User: The target is large ribosomal subunit protein uL13 from the Parcubacteria group.

Target sequence: MIKIDANNLILGRVATEIATYLLGKHRASYVPYKITGEIVEVNNSEKIVVTGKKMLQKNYYHHTGYPGHLKTIKMKELSKADLLRQAVWNMLPKNKLRVERFKLLKLV

Starting nanobody: QVQLQESGGGLVQAGGSLRLSCTYSGQISDIGSLGWFRQAPGKERETVATISRLTGVTQYADAVKGRFTISRDNAKDTVYLEMNSLKPEDTAVYYCASSRGPPGMGEYDNWGQGTQVTVSS

Predicted structure:
């Protein structure tokens, strides 16, 4: 099990490192077709640093129920924990093992 | 560019201890991870220990687990290797290196000149 304190760590950089451990690429035994990753426990995910415009570009829209008509735009701020989960998910290979590898990530 | 300089090598008796230091400079923000590597005469260079500059997560070769400790001091731009319970088999040139990626993901592209560690029986 790998433990990471995310306090003051930049989202994109820490997500890349987490993905490395979930894949098991830090180990010589890594093979792309097996689950060789470690459980990664992340503390203080609420204290990550989100930089640039990416957070503003991930807003959600709420439609008023009329087809082809967008009357209300709601900005739903994702929690920093959810931003971290999304970033890690996006960095995992899009294959049959993605879900199993993602389950190794534990935010506490 | 990242520049790395090792120090602390020397001659020590078996069972002894030694602390290596590696100071890095230049484009430090490009460093994702740092590591200690070693090469004995006639052998291939091998990984000893690595550390993430960002998270402090460490990895160790099996041969050194429980005896060696890698650590970092980001305020001093320095990575250390504390070597305890040294054996003659630990005799090698020890190199500090850096990578842009996290441990295990990137190639180690920047290398120091190395420091000799000799463990006598």
């Amino acid at each position: 099990m790998i433990k990471i304190d995310a306090n003051n760590l930049i989202l994109g950089r820490v997500a890349t490192e987490i993905a490395t451990y979930l894949l098991g690429k830090h180990r010589a035994s890594y093979v792309p077709y097996k689950i060789t990753g470690e459980i990664v426990e992340v503390n203080n995910s609420e204290k990550i640093v989100v930089t640039g415009k990416k957070m503003l570009q991930k807003n959600y829209y709420h439609h008023t129920g009329y087809p082809g008509h967008l009357k209300t735009i709601k900005m739903k701020e994702l929690s920093k924990a959810d931003l971290l989960r999304q970033a890690v998910w996006n960095m995992l290979p899009k294959n049959k093992l993605r879900v199993e590898r993602f389950k190794l990530l534990k935010l506490v | 560019q990242v520049q790395l300089q090792e120090s602390g090598g020397g001659l020590v008796q078996a069972g002894g201890s030694l602390r290596l230091s590696c100071t890095y400079s230049g484009q430090i923000s490009d460093i994702g991870s740092l590591g200690w590597f070693r090469q004995a005469p006639g052998k291939e260079r091998e990984t000893v220990a690595t550390i993430s500059r960002l998270t402090g997560v460490t990895q160790y070769a099996d041969a050194v687990k429980g005896r060696f400790t890698i650590s970092r001091d980001n305020a001093k731009d320095t990575v250390y290797l504390e070597m305890n319970s040294l054996k003659p088999e630990d005799t090698a040139v020890y190199y500090c290196a850096s990578s842009r990626g996290p441990p295990g993901m990137g190639e180690y592209d920047n290398w120091g000149q190395g420091t000799q560690v000799t463990v006598s029986s």

Advisor: All structures and binding effects here are predicted from computer models, not measured.

User: Numbering straight along each chain, what does arginine in place of the nanobody's Ser29 do?

Advisor: This CDR1 serine hydrogen-bonds through its backbone to the target's Arg13. The change is expected to leave affinity about the same, so the starting design remains the current lead. The new arginine only grazes Arg13, which suggests that the original bond contributes little.

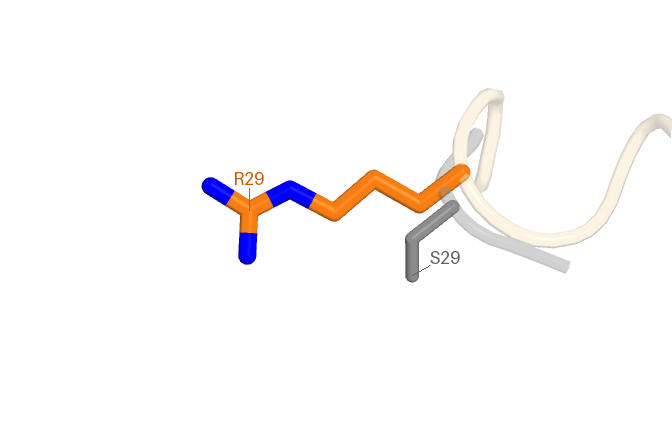
Arginine (orange) in place of Ser29 (gray), with no target residue (blue in other close-ups) near enough to be drawn. The close-ups each come from a single predicted structure, whose polar contacts are dashed; the description keeps to bonds found in a majority of the models.

User: What about aspartate in place of Gly104, in CDR3?

Advisor: The glycine lightly brushes the target's Lys25 and His26. Aspartate is expected to reduce affinity and is not kept. The mutant has no reliably modelled pose, so the cause is uncertain, but a nearby lysine is apparently not enough to make an acid welcome.

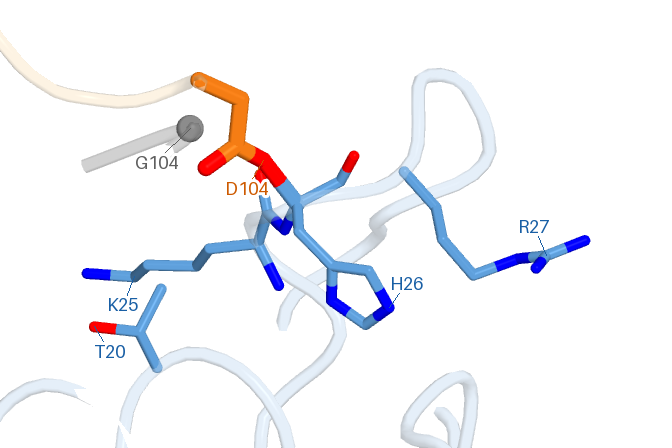
Aspartate in place of Gly104, with target residues Thr20, Lys25, His26 and Arg27.

User: And glutamine in place of Leu54?

Advisor: This CDR2 leucine rests against the target's Leu9, Arg13 and Val14. The change is expected to enhance affinity, and the mutant becomes the current lead. Glutamine still lies against Arg13 and adds hydrogen bonds to that residue's backbone and to the target's Glu17. These polar links probably outweigh the hydrophobic contact given up.

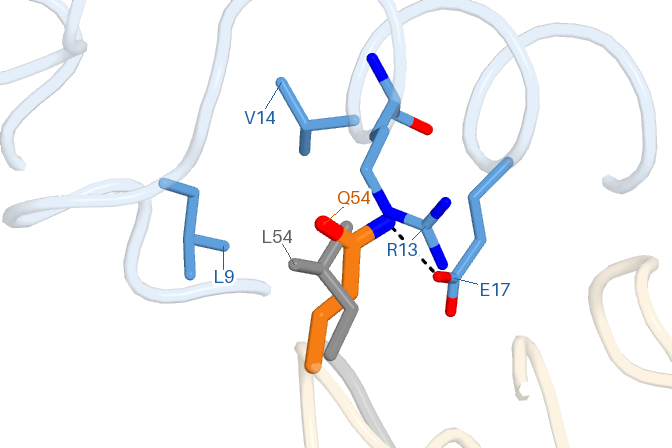
Glutamine in place of Leu54, with the target's Leu9, Arg13, Val14 and Glu17.

User: How does aspartate in place of Ser52 fare?

Advisor: Ser52, also in CDR2, hydrogen-bonds to the target's Glu17. A large reduction in affinity is expected, so serine stays. No trustworthy pose emerges, but aspartate would replace a hydrogen-bond donor with a negative charge beside another carboxylate, a plausible source of trouble.

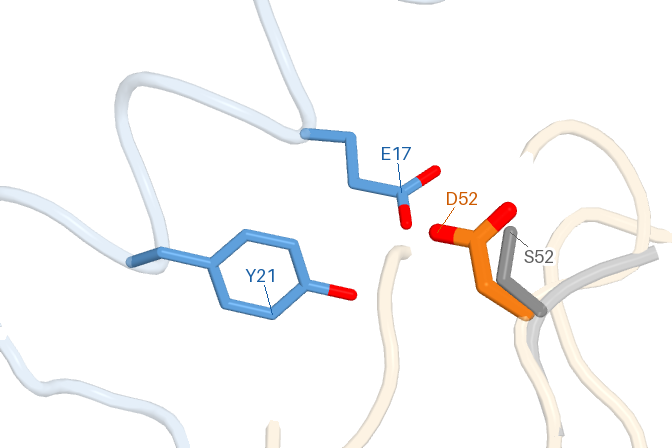
Aspartate in place of Ser52, overlaid on the earlier pose with the target's Glu17 and Tyr21.

User: What happens with glycine in place of Ile31?

Advisor: This CDR1 isoleucine makes only marginal contact with the target's Arg13. Glycine is expected to enhance affinity and joins Gln54 in the current lead. It hardly touches Arg13 either, but its neighbour in the nanobody, Asp30, now forms a salt bridge with that arginine. The benefit may be indirect, with a smaller, more flexible residue letting the loop settle differently.

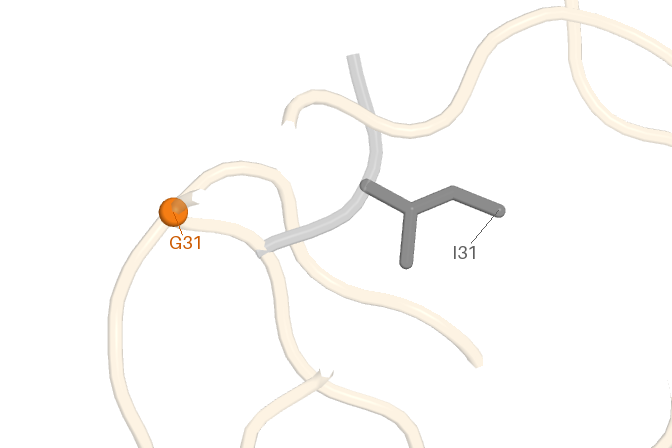
Glycine in place of Ile31, with the earlier nanobody overlaid on the new pose and no target residue close enough to draw.

User: What does tyrosine in place of Gln54 do?

Advisor: The glutamine lies against the target's Arg13 and bonds to both its backbone and Glu17. Tyrosine is expected to reduce affinity, so the current lead stands. It contacts the target's Leu9 and Arg13 and bonds to the backbone of Ile10, while the nanobody's Val57 gains contact with the target's Ile4. These additions seem not to repay the loss of glutamine's hydrogen bonds.

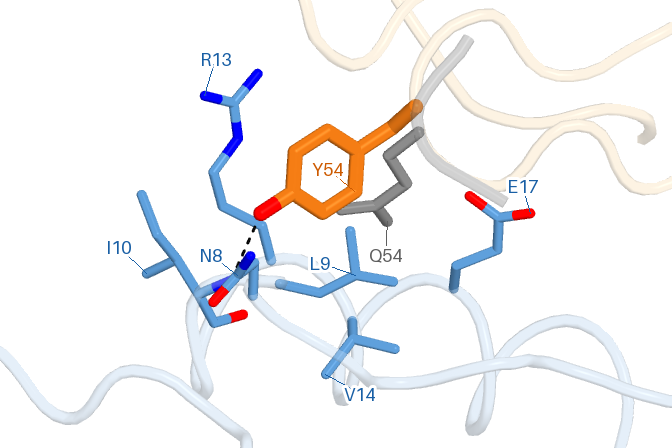
Tyrosine in place of Gln54, with target residues including Leu9, Ile10, Arg13 and Glu17.

User: And asparagine in place of Gln54?

Advisor: Here the glutamine again starts out linking the target's Arg13 backbone and Glu17. The change is expected to reduce affinity sharply and is dropped. Asparagine only skims the target's Leu9, Arg13, Val14 and Glu17. It carries the same amide on a chain one carbon shorter, so reach probably matters as much as the chemical group.

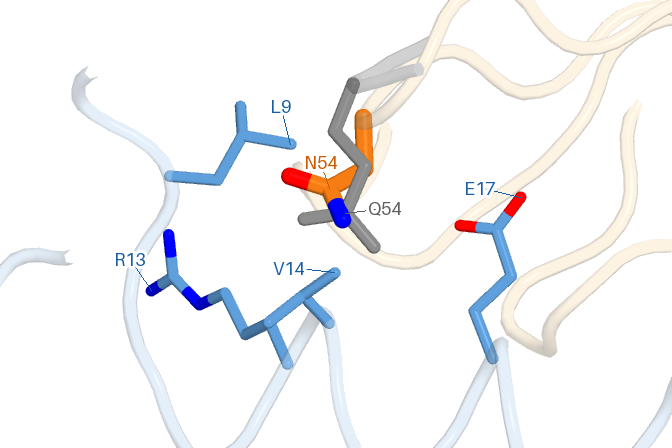
Asparagine in place of Gln54, with the target's Leu9, Arg13, Val14 and Glu17.

User: What about isoleucine in place of Thr55?

Advisor: This CDR2 threonine sits against the target's Ile4 and Glu17 and hydrogen-bonds to the latter. Expected affinity is greatly reduced, and threonine is retained. The mutant cannot be placed on the target with confidence. Isoleucine is branched like threonine but is larger and lacks the hydroxyl, so it may crowd the site while depriving Glu17 of a partner.

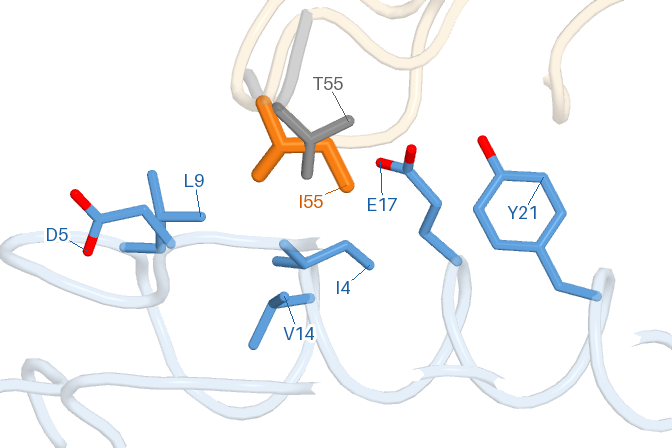
Isoleucine in place of Thr55, overlaid on the earlier pose with target residues including Ile4, Leu9, Glu17 and Tyr21.

User: How does serine in place of Pro102 compare?

Advisor: In the current lead, this CDR3 proline rests on Glu17 and Thr20 of a target helix. Affinity is expected to be essentially unchanged, and proline stays. Serine keeps the contact with Glu17 but not Thr20, suggesting that the latter is dispensable in this setting.

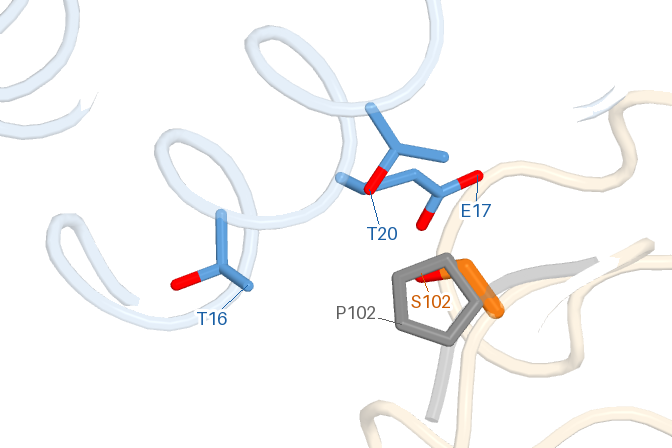
Serine in place of Pro102, with the target's Thr16, Glu17 and Thr20.

User: What comes of tyrosine in place of Met105?

Advisor: The methionine, in CDR3, leans on the target's Thr20. Tyrosine is expected to enhance affinity, making this mutant the current lead. It lies against the target's Thr16 instead, one helical turn away. A rigid ring may offer a better packing surface than a flexible chain, though the swap of contacts alone does not explain the gain.

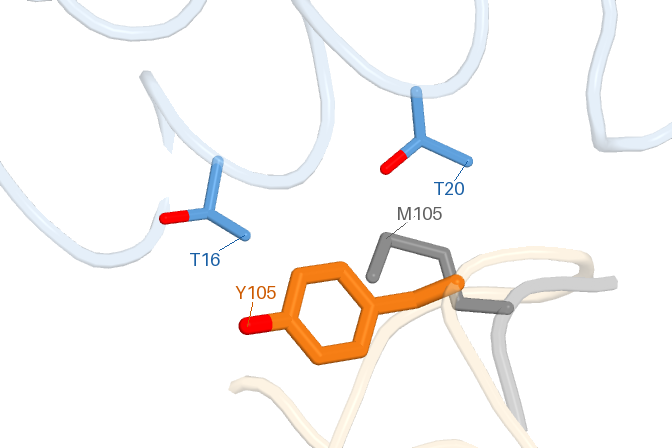
Tyrosine in place of Met105, with the target's Thr16 and Thr20.

User: And glycine in place of Pro102?

Advisor: The proline now touches the target's Thr16, Glu17 and Thr20. This change is expected to reduce affinity and is not carried forward. Glycine scarcely reaches Thr16, and the nanobody's Tyr105 loses its own contact with that residue. Removing the ring probably both strips away packing surface and loosens the loop.

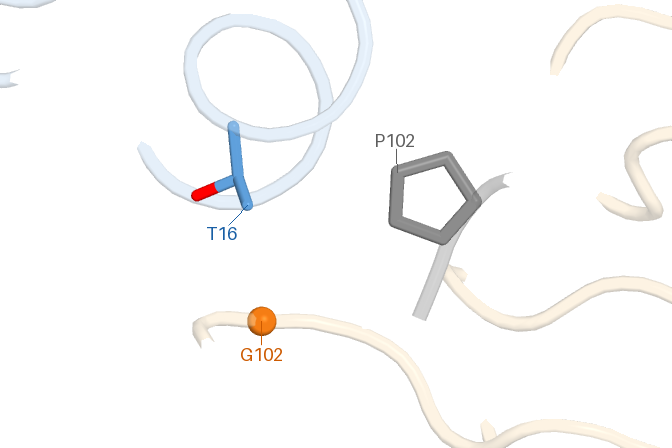
Glycine in place of Pro102, with the target's Thr16 and the earlier nanobody overlaid on the new pose.

User: What does alanine in place of Gly104 do?

Advisor: The glycine has only glancing contact with the target's Thr20, Lys25 and His26. Enhanced affinity is expected, and alanine enters the current lead. It nestles against Lys25, while the nanobody's Tyr105 leaves the target's Thr16 for Arg27 and Ala28 and forms a backbone-to-backbone hydrogen bond with Lys25. A small, neutral methyl group may steady CDR3 against this target loop in a way the larger, charged aspartate cannot.

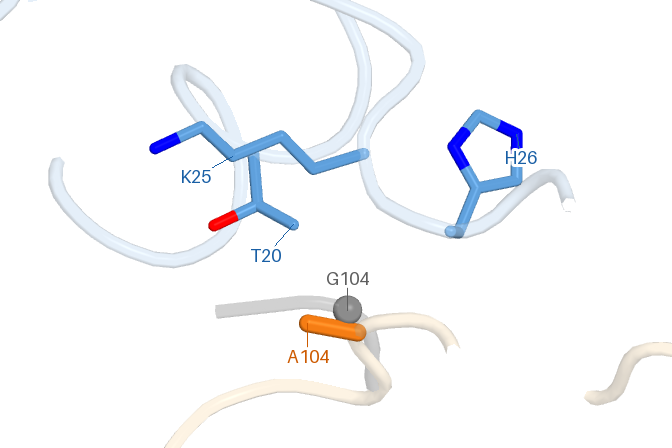
Alanine in place of Gly104, with the target's Thr20, Lys25 and His26.

User: What about tryptophan in place of Thr55?

Advisor: The threonine still contacts the target's Ile4 and Glu17, with a hydrogen bond to the glutamate. Tryptophan is expected to reduce affinity severely, so it is set aside. There is no dependable pose to inspect. As with isoleucine, added bulk and the missing hydroxyl are both plausible causes, and these mutants do not separate them.

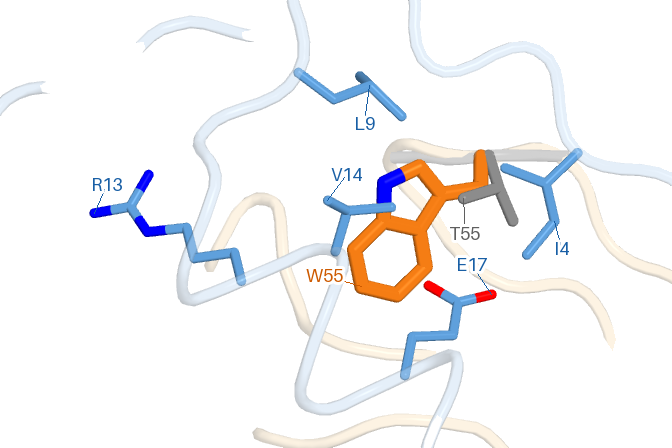
Tryptophan in place of Thr55, overlaid on the earlier pose with target residues including Ile4, Leu9, Val14 and Glu17.

User: How does serine in place of Asp30 fare?

Advisor: This CDR1 aspartate lies against the target's Arg13 and forms a salt bridge with it. No appreciable shift in affinity is expected, and the current lead keeps aspartate. Serine hydrogen-bonds to the same arginine, so a neutral polar partner appears to serve about as well as a charged one.

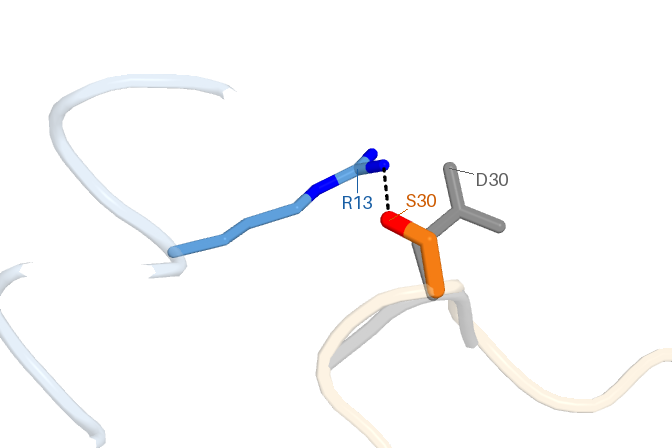
Serine in place of Asp30, with the target's Arg13.

User: And glycine in place of Ser52?

Advisor: The serine supplies a hydrogen bond to the target's Glu17. Replacing it is expected to reduce affinity greatly, so it stays. The mutant's pose is uncertain. Since glycine adds neither charge nor bulk yet fares poorly like aspartate, the loss of the hydroxyl is the likeliest shared cause.

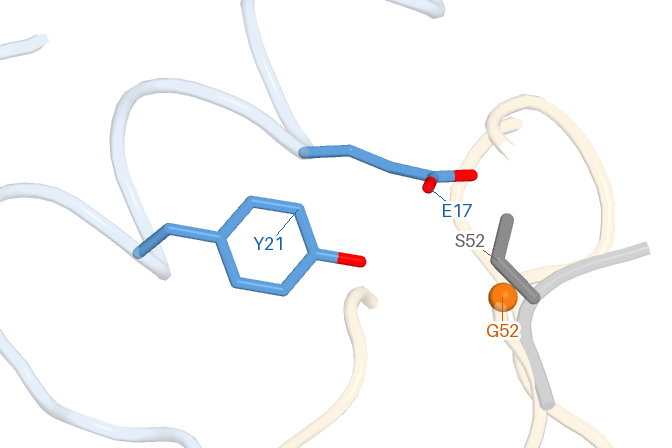
Glycine in place of Ser52, with the target's Glu17 and Tyr21.

User: What happens with lysine in place of Pro102?

Advisor: The proline covers the target's Thr16, Glu17 and Thr20. Lysine is expected to reduce affinity and is not adopted. It keeps only Thr16, forming no salt bridge to Glu17, while the nanobody's Pro103 takes over contact with Glu17 and Thr20. The long side chain may shift the loop. Both lysine and glycine give up this position's packing against Glu17, which the tolerated serine preserves.

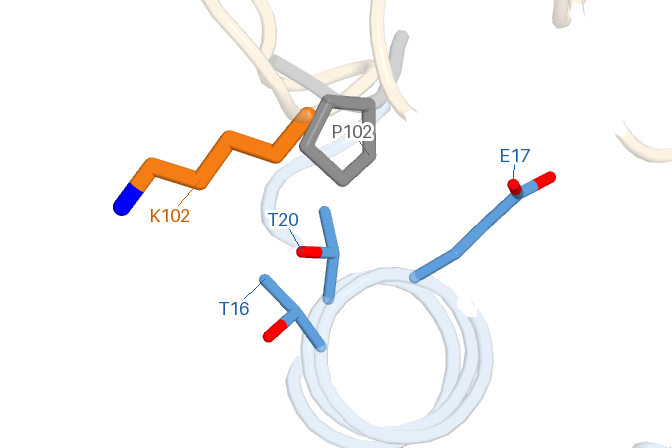
Lysine in place of Pro102, with the target's Thr16, Glu17 and Thr20.

User: What about histidine in place of Gln54?

Advisor: The glutamine rests on the target's Arg13, bonding to its backbone and to Glu17. Reduced affinity is expected with histidine, so the current lead is unchanged. The ring contacts the target's Leu9, Ile10 and Arg13 and bonds to the Ile10 backbone, and the nanobody's Thr55 gains contact with Leu9. Like tyrosine, histidine seems to trade glutamine's hydrogen bonds for less useful interactions.

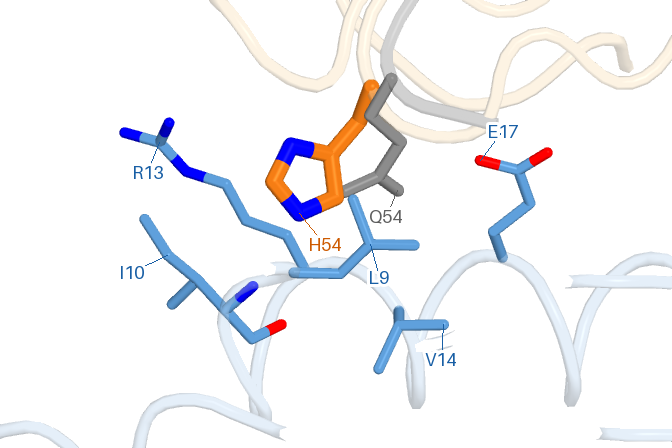
Histidine in place of Gln54, with the target's Leu9, Ile10, Arg13, Val14 and Glu17.

User: Which design comes out best overall?

Advisor: It is the current lead, with glycine in place of Ile31, glutamine in place of Leu54, alanine in place of Gly104 and tyrosine in place of Met105. Together these changes are expected to enhance affinity greatly over the start, and the interface is modelled with confidence.

Its sequence is: QVQLQESGGGLVQAGGSLRLSCTYSGQISDGGSLGWFRQAPGKERETVATISRQTGVTQYADAVKGRFTISRDNAKDTVYLEMNSLKPEDTAVYYCASSRGPPAYGEYDNWGQGTQVTVSS

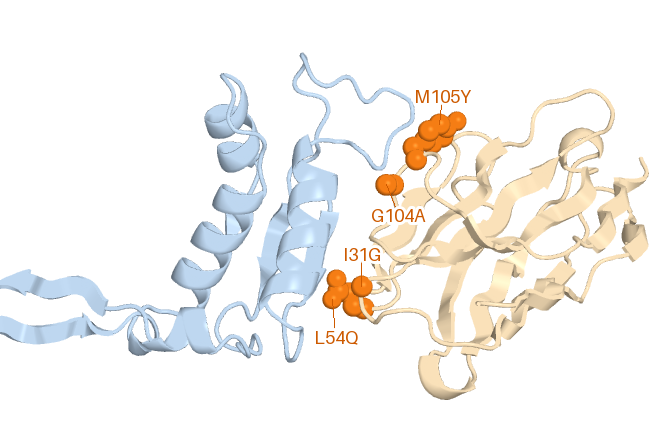
The final complex, with the target in pale blue, the nanobody in pale orange and the changed side chains as orange spheres.

User: What does this target want from a binder?

Advisor: Above all, the predictions favor well-fitted hydrogen-bond donors around the target's Glu17. In CDR2, that means the small hydroxyl side chains of Ser52 and Thr55, plus Gln54, whose amide reaches both Glu17 and the target's Arg13 backbone. Nearby, the nanobody's Val57 covers the target's Ile2, Ile4 and Tyr21, and its Gln59 meets the target's His26, though no mutant tests either position.

In CDR1, they favor glycine at 31 and a polar partner for the target's Arg13 at 30, either aspartate or serine. In CDR3, they favor a compact residue at 102 that lies against Glu17, with alanine at 104 and tyrosine at 105 engaging the target loop from Lys25 to Ala28.

They disfavor losing the hydroxyl at 52, bulky hydrophobic residues at 55, a shorter amide or an aromatic ring at 54, glycine or lysine at 102, and aspartate at 104. Neither extra contacts nor an opposite charge nearby guarantees better predicted affinity.